The target is a PLAT domain-containing protein from Pseudomonadota.

Target sequence: MHKQNKTNVFATSLLALMVLNTADADEVQILAADVENSGGNRWSVNVTLQHDDTGWDHYADNWRVVDGEGSTLGERVLLHPHVDEQPFTRGLGGVVVPEGMTMVYIEAHDSVHGWTPKRLDVDLSKATGGRLRVEAE

Starting minibinder sequence: SSLLEFLKAKDEKDDEKMIEKIEEMLKEPEFEEAKKQLEDLKEALKNAPEVEVVKAFMRFFPKIAKANPKHEKELDEFFKGNY

Modelled complex:
């Protein structure tokens, strides 16, 4: 996420305020996760993404919940581009989080760049009434 | 077109009709570039869990959209407001 190629160097000076927007537009942005305990160690997860989907050549096509070792706890396939619906939210129910685990992470995927290097950290121990909303910084 | 009829069958969750339309598309020259994806999708619809069927769609839809602007338009119209 800190990566800025040299073709944007002139934008860095004047667009220091706007260069982050260009880089962010190329990566899937994970804006928020809304999680709700649905009984025991099962969670409902709703993830809000922003990505400049252009069509079938380049779109957000997946997001997932992983543990601290990178193992997938749940995966949400996004079947089609969302060129006009941005940002958008899609959910996944029945995500099993092993007993005693409190940290999970959201990762997003696009059809060109793969999985985002930046992830959204979700500390389930902060849930109140079985619910938690985490927003990107 | 055979793609539009396939998409209608998908929306109705009619697996038998989807397989029937895949077999029709496999005979049509305009789907030659996506022949493997169509065969994999047919096999998944018959024999695989839903997660594997969804993965087969993820391989099929971009392939036909990239190969043919007519199919791209049909897919885009189908997905408007659906997902």
């Amino acid at each position: 996420m800190h990566k800025q190629n040299k073709t944007n160097v002139f934008a860095t000076s004047l667009l220091a305020l706007m260069v982050l927007n260009t880089a962010d537009a190329d990566e899937v942005q994970i804006l928020a996760a809304d999680v709700e305990n649905s009984g025991g160690n099962r969670w409902s997860v709703n993830v809000t993404l922003q990505h400049d989907d252009t069509g079938w050549d380049h779109y957000a096509d997946n997001w997932r919940v992983v543990d601290g070792e990178g193992s997938t706890l749940g995966e949400r396939v996004l079947l089609h581009p969302h060129v006009d619906e941005q940002p958008f939210t899609r959910g996944l129910g029945g995500v099993v989080v092993p007993e005693g685990m409190t940290m999970v992470y959201i990762e997003a995927h696009d059809s060109v760049h793969g999985w985002t290097p930046k992830r959204l950290d979700v500390d389930l121990s902060k849930a109140t009434g079985g619910r938690l909303r985490v927003e990107a910084e | 077109s055979s793609l539009l009829e396939f998409l209608k069958a998908k929306d109705e969750k009619d697996d038998e009709k989807m397989i029937e339309k895949i077999e029709e598309m496999l005979k049509e020259p305009e789907f030659e570039e996506a022949k493997k994806q169509l065969e994999d999708l047919k096999e998944a619809l018959k024999n695989a869990p839903e997660v594997e069927v969804v993965k087969a769609f993820m391989r099929f839809f971009p392939k036909i959209a990239k190969a043919n602007p007519k199919h791209e338009k049909e897919l885009d119209e189908f997905f408007k407001g659906n997902y």

However plausible they seem, the structures and binding effects described here are all computed predictions, not measurements.

The first mutant carries two mutations in the binder, F79S and Y83W, and its predicted affinity falls sharply relative to the starting design. Binder F79, on helix 5, originally rests against target W56 and H80, while the binder's loop residue Y83 only grazes target R90. The mutant cannot be placed reliably on the target. Trading a phenyl ring for a small polar serine is a likely cause, though the two mutations are not separated here.

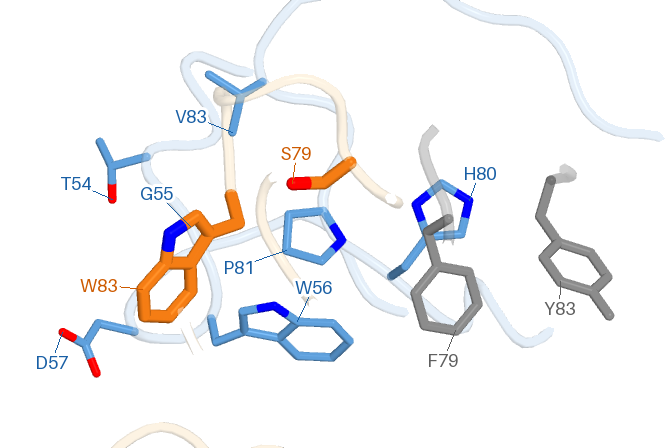
F79S and Y83W on the earlier pose, with old side chains in gray, new ones in orange, and target residues, including W56, D57 and H80, in blue. Each close-up shows one of several predicted models, with close polar atoms joined by dashes; some don't hold up in repeat predictions, and the text doesn't count them.

Predicted affinity for the P62I and F79Y mutant goes down, so the starting design remains the current lead. Both original residues lean on target W56, and no dependable binding mode emerges once they are replaced. A branched isoleucine or an added hydroxyl could disturb the fit around that tryptophan.

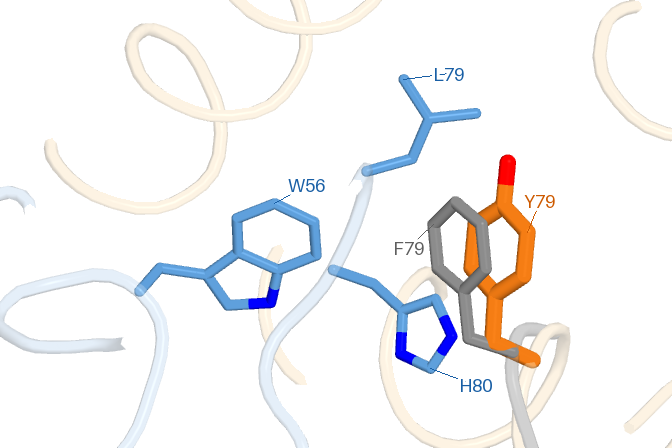
F79Y laid onto the earlier pose, beside target W56, L79 and H80.

With A65F, modelled binding deteriorates severely versus the current lead. Binder A65, on helix 4, touches target W56 with only a methyl group for a side chain. The mutant has no convincing placement, which suggests that there is too little room here for a phenyl ring.

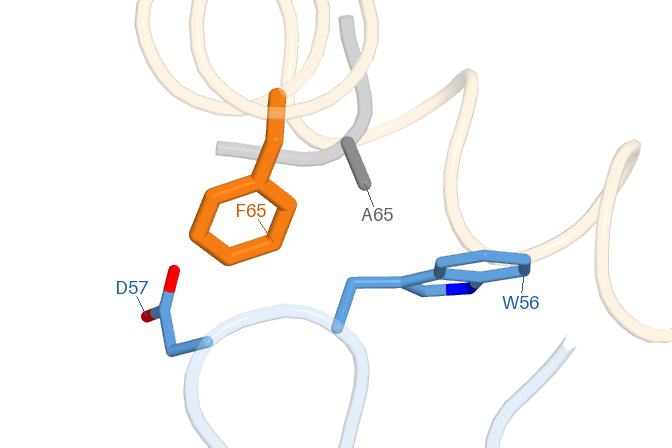
A65F with target W56 and D57.

For the Y83R mutant, predicted affinity rises, and it becomes the current lead. The binder's last residue exchanges a glancing contact with target R90 for an equally light one with target H80. A flexible, polar side chain may suit the end of the chain, but such faint contacts do not explain the gain.

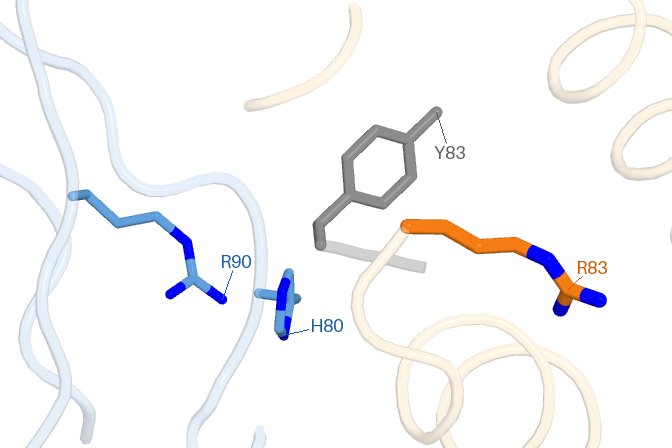
Y83R with target H80 and R90.

Predicted affinity for the M58L mutant goes down. Binder M58 extends from helix 4 to target D61 and V77, both on strands, whereas leucine keeps only the V77 contact. Leucine is shorter and branched, so reach may matter at this position more than hydrophobicity alone.

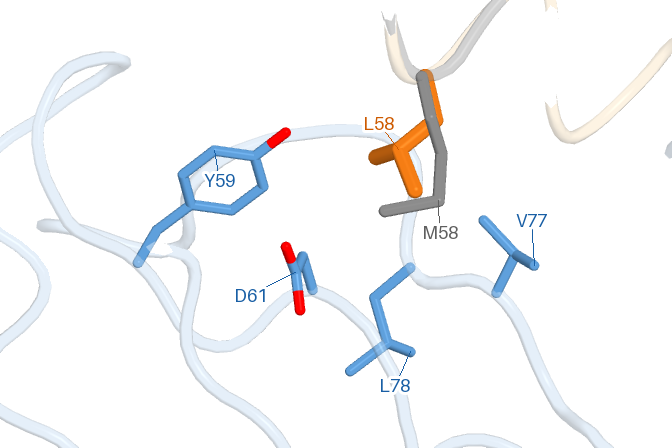
M58L near target Y59, D61, V77 and L78, with the old binder laid onto the new pose.

With F79V, computed binding deteriorates steeply. The binder loses the ring that lies against target W56 and H80, and its position on the target becomes uncertain. This single mutation shows that F79 matters in its own right: valine is also hydrophobic, but is probably too short to span the two target rings.

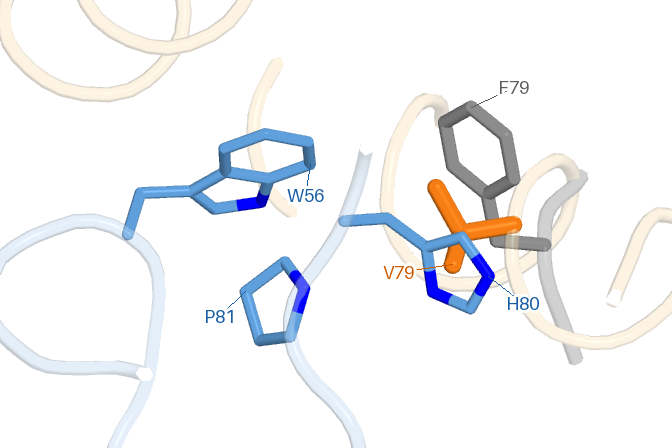
F79V laid onto the earlier pose, beside target W56, H80 and P81.

For the R83T mutant, expected affinity stays about level, and the current lead keeps R83. The light touch on target H80 gives way to a backbone hydrogen bond with target R90. A new hydrogen bond need not bring a net gain, since polar groups give up bonds to water in order to form it.

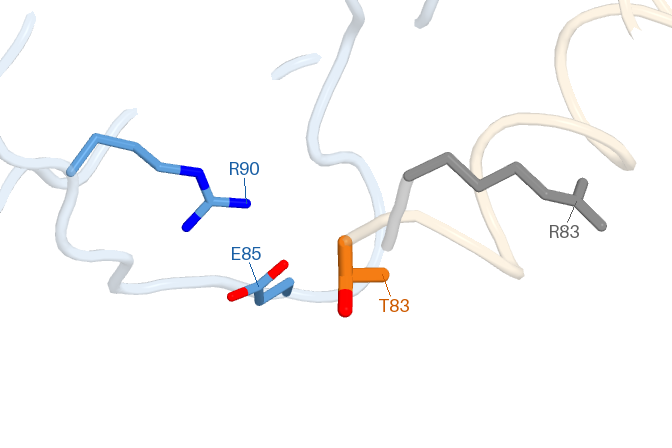
R83T near target E85 and R90, with the old binder laid onto the new pose.

Predicted affinity for the A65I mutant goes down sharply. Where binder A65 sits against target W56, isoleucine leaves no well-defined complex. An aliphatic replacement thus fares like the aromatic one, strengthening the inference that bulk is poorly tolerated here.

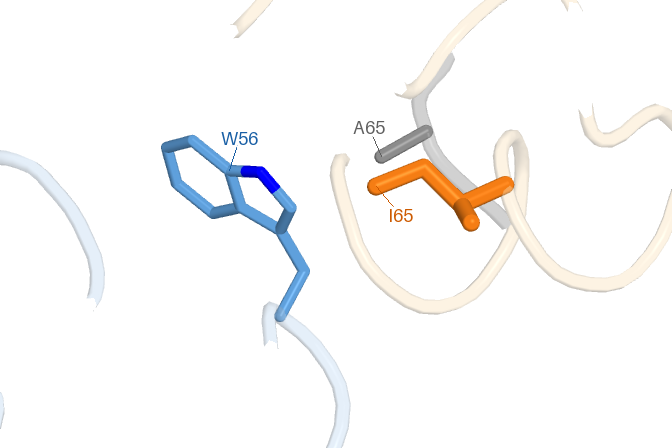
A65I with target W56.

With I22F and E74L together, modelled binding deteriorates greatly, and the mutant finds no reliable pose. Neither binder I22, on helix 2, nor binder E74, on helix 5, touches the target consistently in the current lead, so the contacts offer no explanation. An effect on the packing of the binder's own helices is possible.

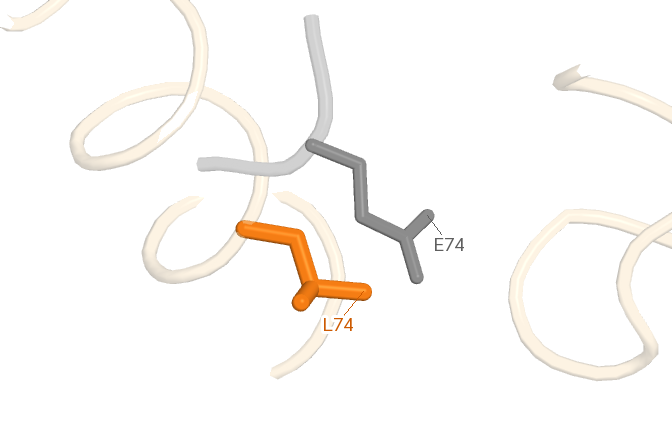
E74L, with no target residue close enough to be drawn.

For the P62R and D76H mutant, predicted affinity falls. Binder position 62 goes from resting on target W56 to merely brushing target W56, D57, Y59, D61 and S111. The hydrogen bond from binder D76 to target W56 disappears, and the histidine only skims target D84. Elsewhere, binder K55 gains contact with target V77, while binder M58 loses target D61. Well-formed contacts seem to be traded for loose ones, although this pair alone cannot show which mutation is responsible.

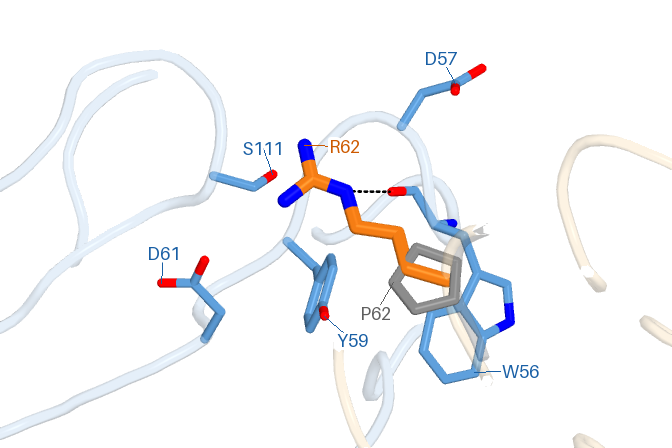
P62R with target W56, D57, Y59, D61 and S111.

Predicted affinity for the F61A and F79L mutant goes down. In the current lead, these two binder phenylalanines meet target W56 from helices 4 and 5, and without them no trustworthy pose is found. Both mutations remove aromatic surface, which plausibly leaves the tryptophan less well covered.

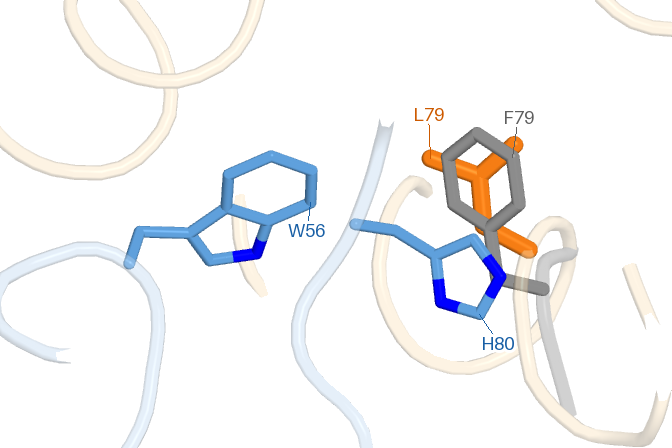
F79L laid onto the earlier pose, beside target W56 and H80.

With L75V, computed binding deteriorates markedly. Binder L75, on helix 5, is another neighbour of target W56, and the mutant has no clear bound arrangement. Valine is shorter and less comfortable in a helix, so either lost reach or weaker support for helix 5 could account for the drop.

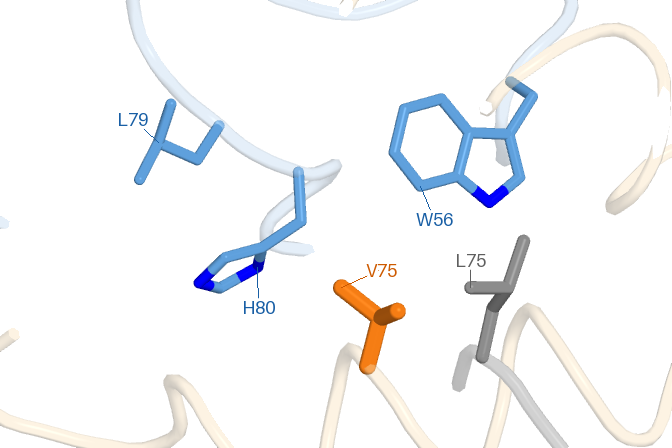
L75V with target W56, L79 and H80.

For the P62F and A65K mutant, expected affinity falls relative to the current lead. The binder adopts a different pose, in which its F62 lies against target W56 and H80, while its K65 has no lasting contact to replace that of alanine with W56. This fits a need for a small residue at position 65, but either mutation could drive the shift.

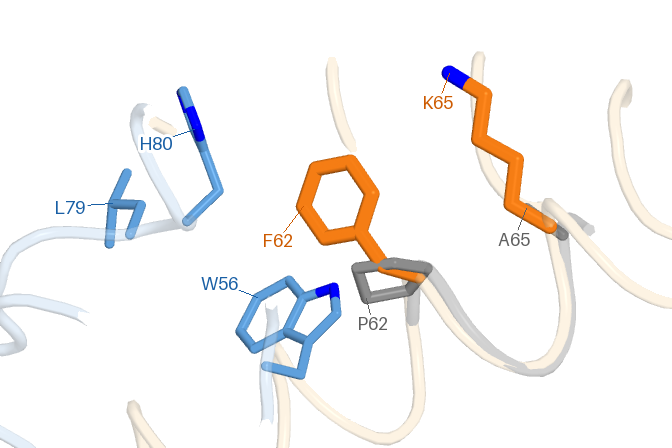
P62F and A65K near target W56, L79 and H80, with the old binder laid onto the new pose.

Predicted affinity for the D76H mutant goes down a long way. The aspartate that hydrogen-bonds to target W56 is gone, and the binder cannot be positioned with any certainty. A carboxylate is a good hydrogen-bond acceptor, and histidine probably cannot match its charge or geometry. The same mutation costs less when paired with P62R, which hints that the arginine offsets some of the damage.

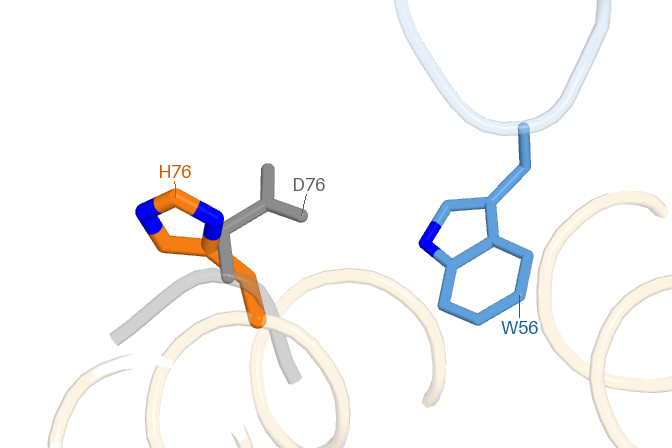
D76H with target W56.

With F57I and F61Y, both on helix 4, modelled binding deteriorates. Binder position 57 loses its faint contact with target L79, while the tyrosine at 61 still meets target W56. Binder M58 also shifts from target D61 to target L79. As with M58L, a lost D61 contact accompanies a poorer result, though it may not be the cause.

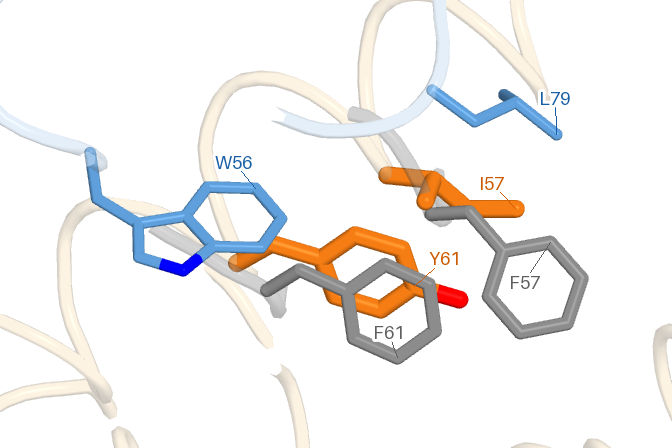
F57I and F61Y with target W56 and L79.

For the M58R mutant, predicted affinity rises, giving a new current lead that carries both M58R and Y83R. Arginine keeps the contact with target V77 and turns simple packing against target D61 into a salt bridge. Binder E72 also comes to lie against target W56. Arginine appears to supply the reach that leucine lacks, with a hydrocarbon stem for the valine and a positive tip for the aspartate.

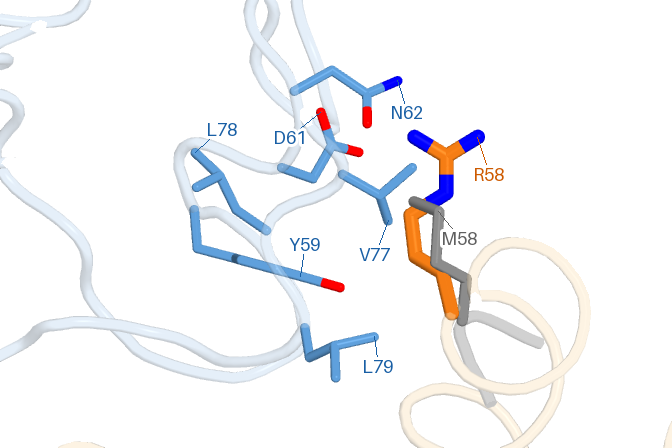
M58R with target Y59, D61, N62, V77, L78 and L79.

Predicted affinity for the K66R mutant stays about the same, and the mutation is not carried forward. Binder K66, on helix 4, already lies against target D57, and arginine forms a salt bridge there. Since both side chains put a positive charge near the aspartate, there may be little to gain from the exchange.

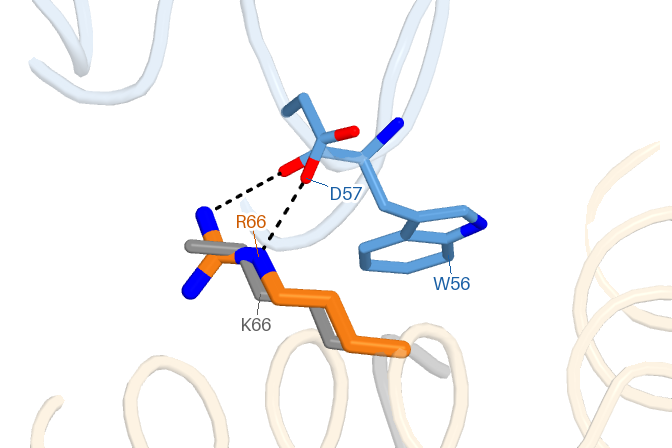
K66R with target W56 and D57.

With V54A and P62R, modelled binding improves greatly, and this mutant becomes the current lead. Binder A54 keeps valine's contact with target V77 but gives up target L79. Binder R62 lies against target W56 as proline does, and adds a hydrogen bond to that residue's backbone and a salt bridge with target D57. Nearby, binder K55 reaches target V77, while binder R58 leaves V77 to meet target Y59 and hydrogen-bond to the backbone of target L78. Binder E72 and L75 lose touch with target W56.

The new polar contacts of R62, made this time with binder D76 retained, are an attractive explanation. However, the smaller residue at position 54 may also let helix 4 settle differently, so the credit belongs to the pair.

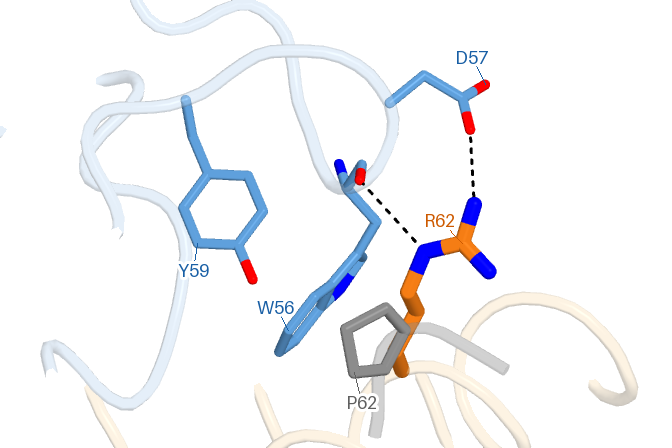
P62R with target W56, D57 and Y59.

The best design overall carries V54A, M58R, P62R and Y83R, and is predicted to bind far better than the starting design.

Final sequence: SSLLEFLKAKDEKDDEKMIEKIEEMLKEPEFEEAKKQLEDLKEALKNAPEVEVAKAFRRFFRKIAKANPKHEKELDEFFKGNR

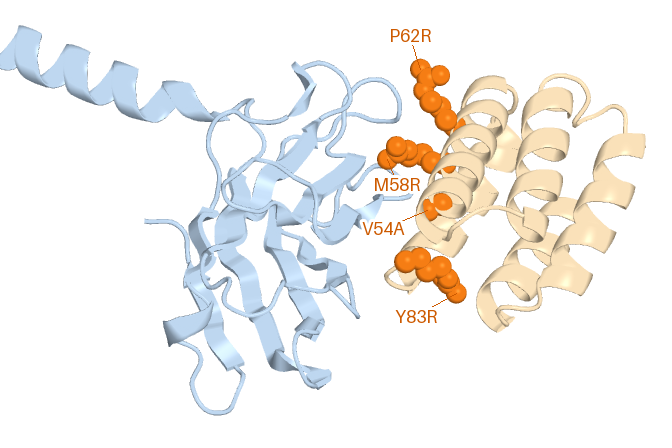
The whole final complex, with the target in pale blue, the binder in pale orange, and side chains that differ from the start as orange spheres.

The final interface is modelled with confidence, and the predictions favor, above all, a close fit around the target's loop residue W56. Binder F61, R62 and A65 surround it, while binder F79 covers target H80. Position 65 fares best as alanine and position 79 as phenylalanine. Phenylalanine is also the safer choice at 61, although that position is only ever changed alongside another.

Around this core, the predictions favor long, positively charged side chains on helix 4, facing the target's acidic residues. In the final model, binder R62 and K66 form salt bridges with target D57, and binder K55 forms one with target E75 while joining the small binder residue A54 against target V77. Binder R58 rests on target Y59 and L79, and here makes hydrogen bonds to target N62 and the backbones of target D61 and L78 in place of its earlier salt bridge. At the binder's tail, N82 hydrogen-bonds to target R90, and R83 makes backbone hydrogen bonds with target H80 and R90. A polar residue seems to suit position 83, where threonine does about as well as arginine.

The predictions disfavor bulk at binder position 65, a small side chain at 79 and a shorter, branched one at 58. They also argue for keeping binder L75 and D76, even though neither is among the final contacts, and against combining I22F with E74L: residues that make no steady contact with the target can still be costly to change.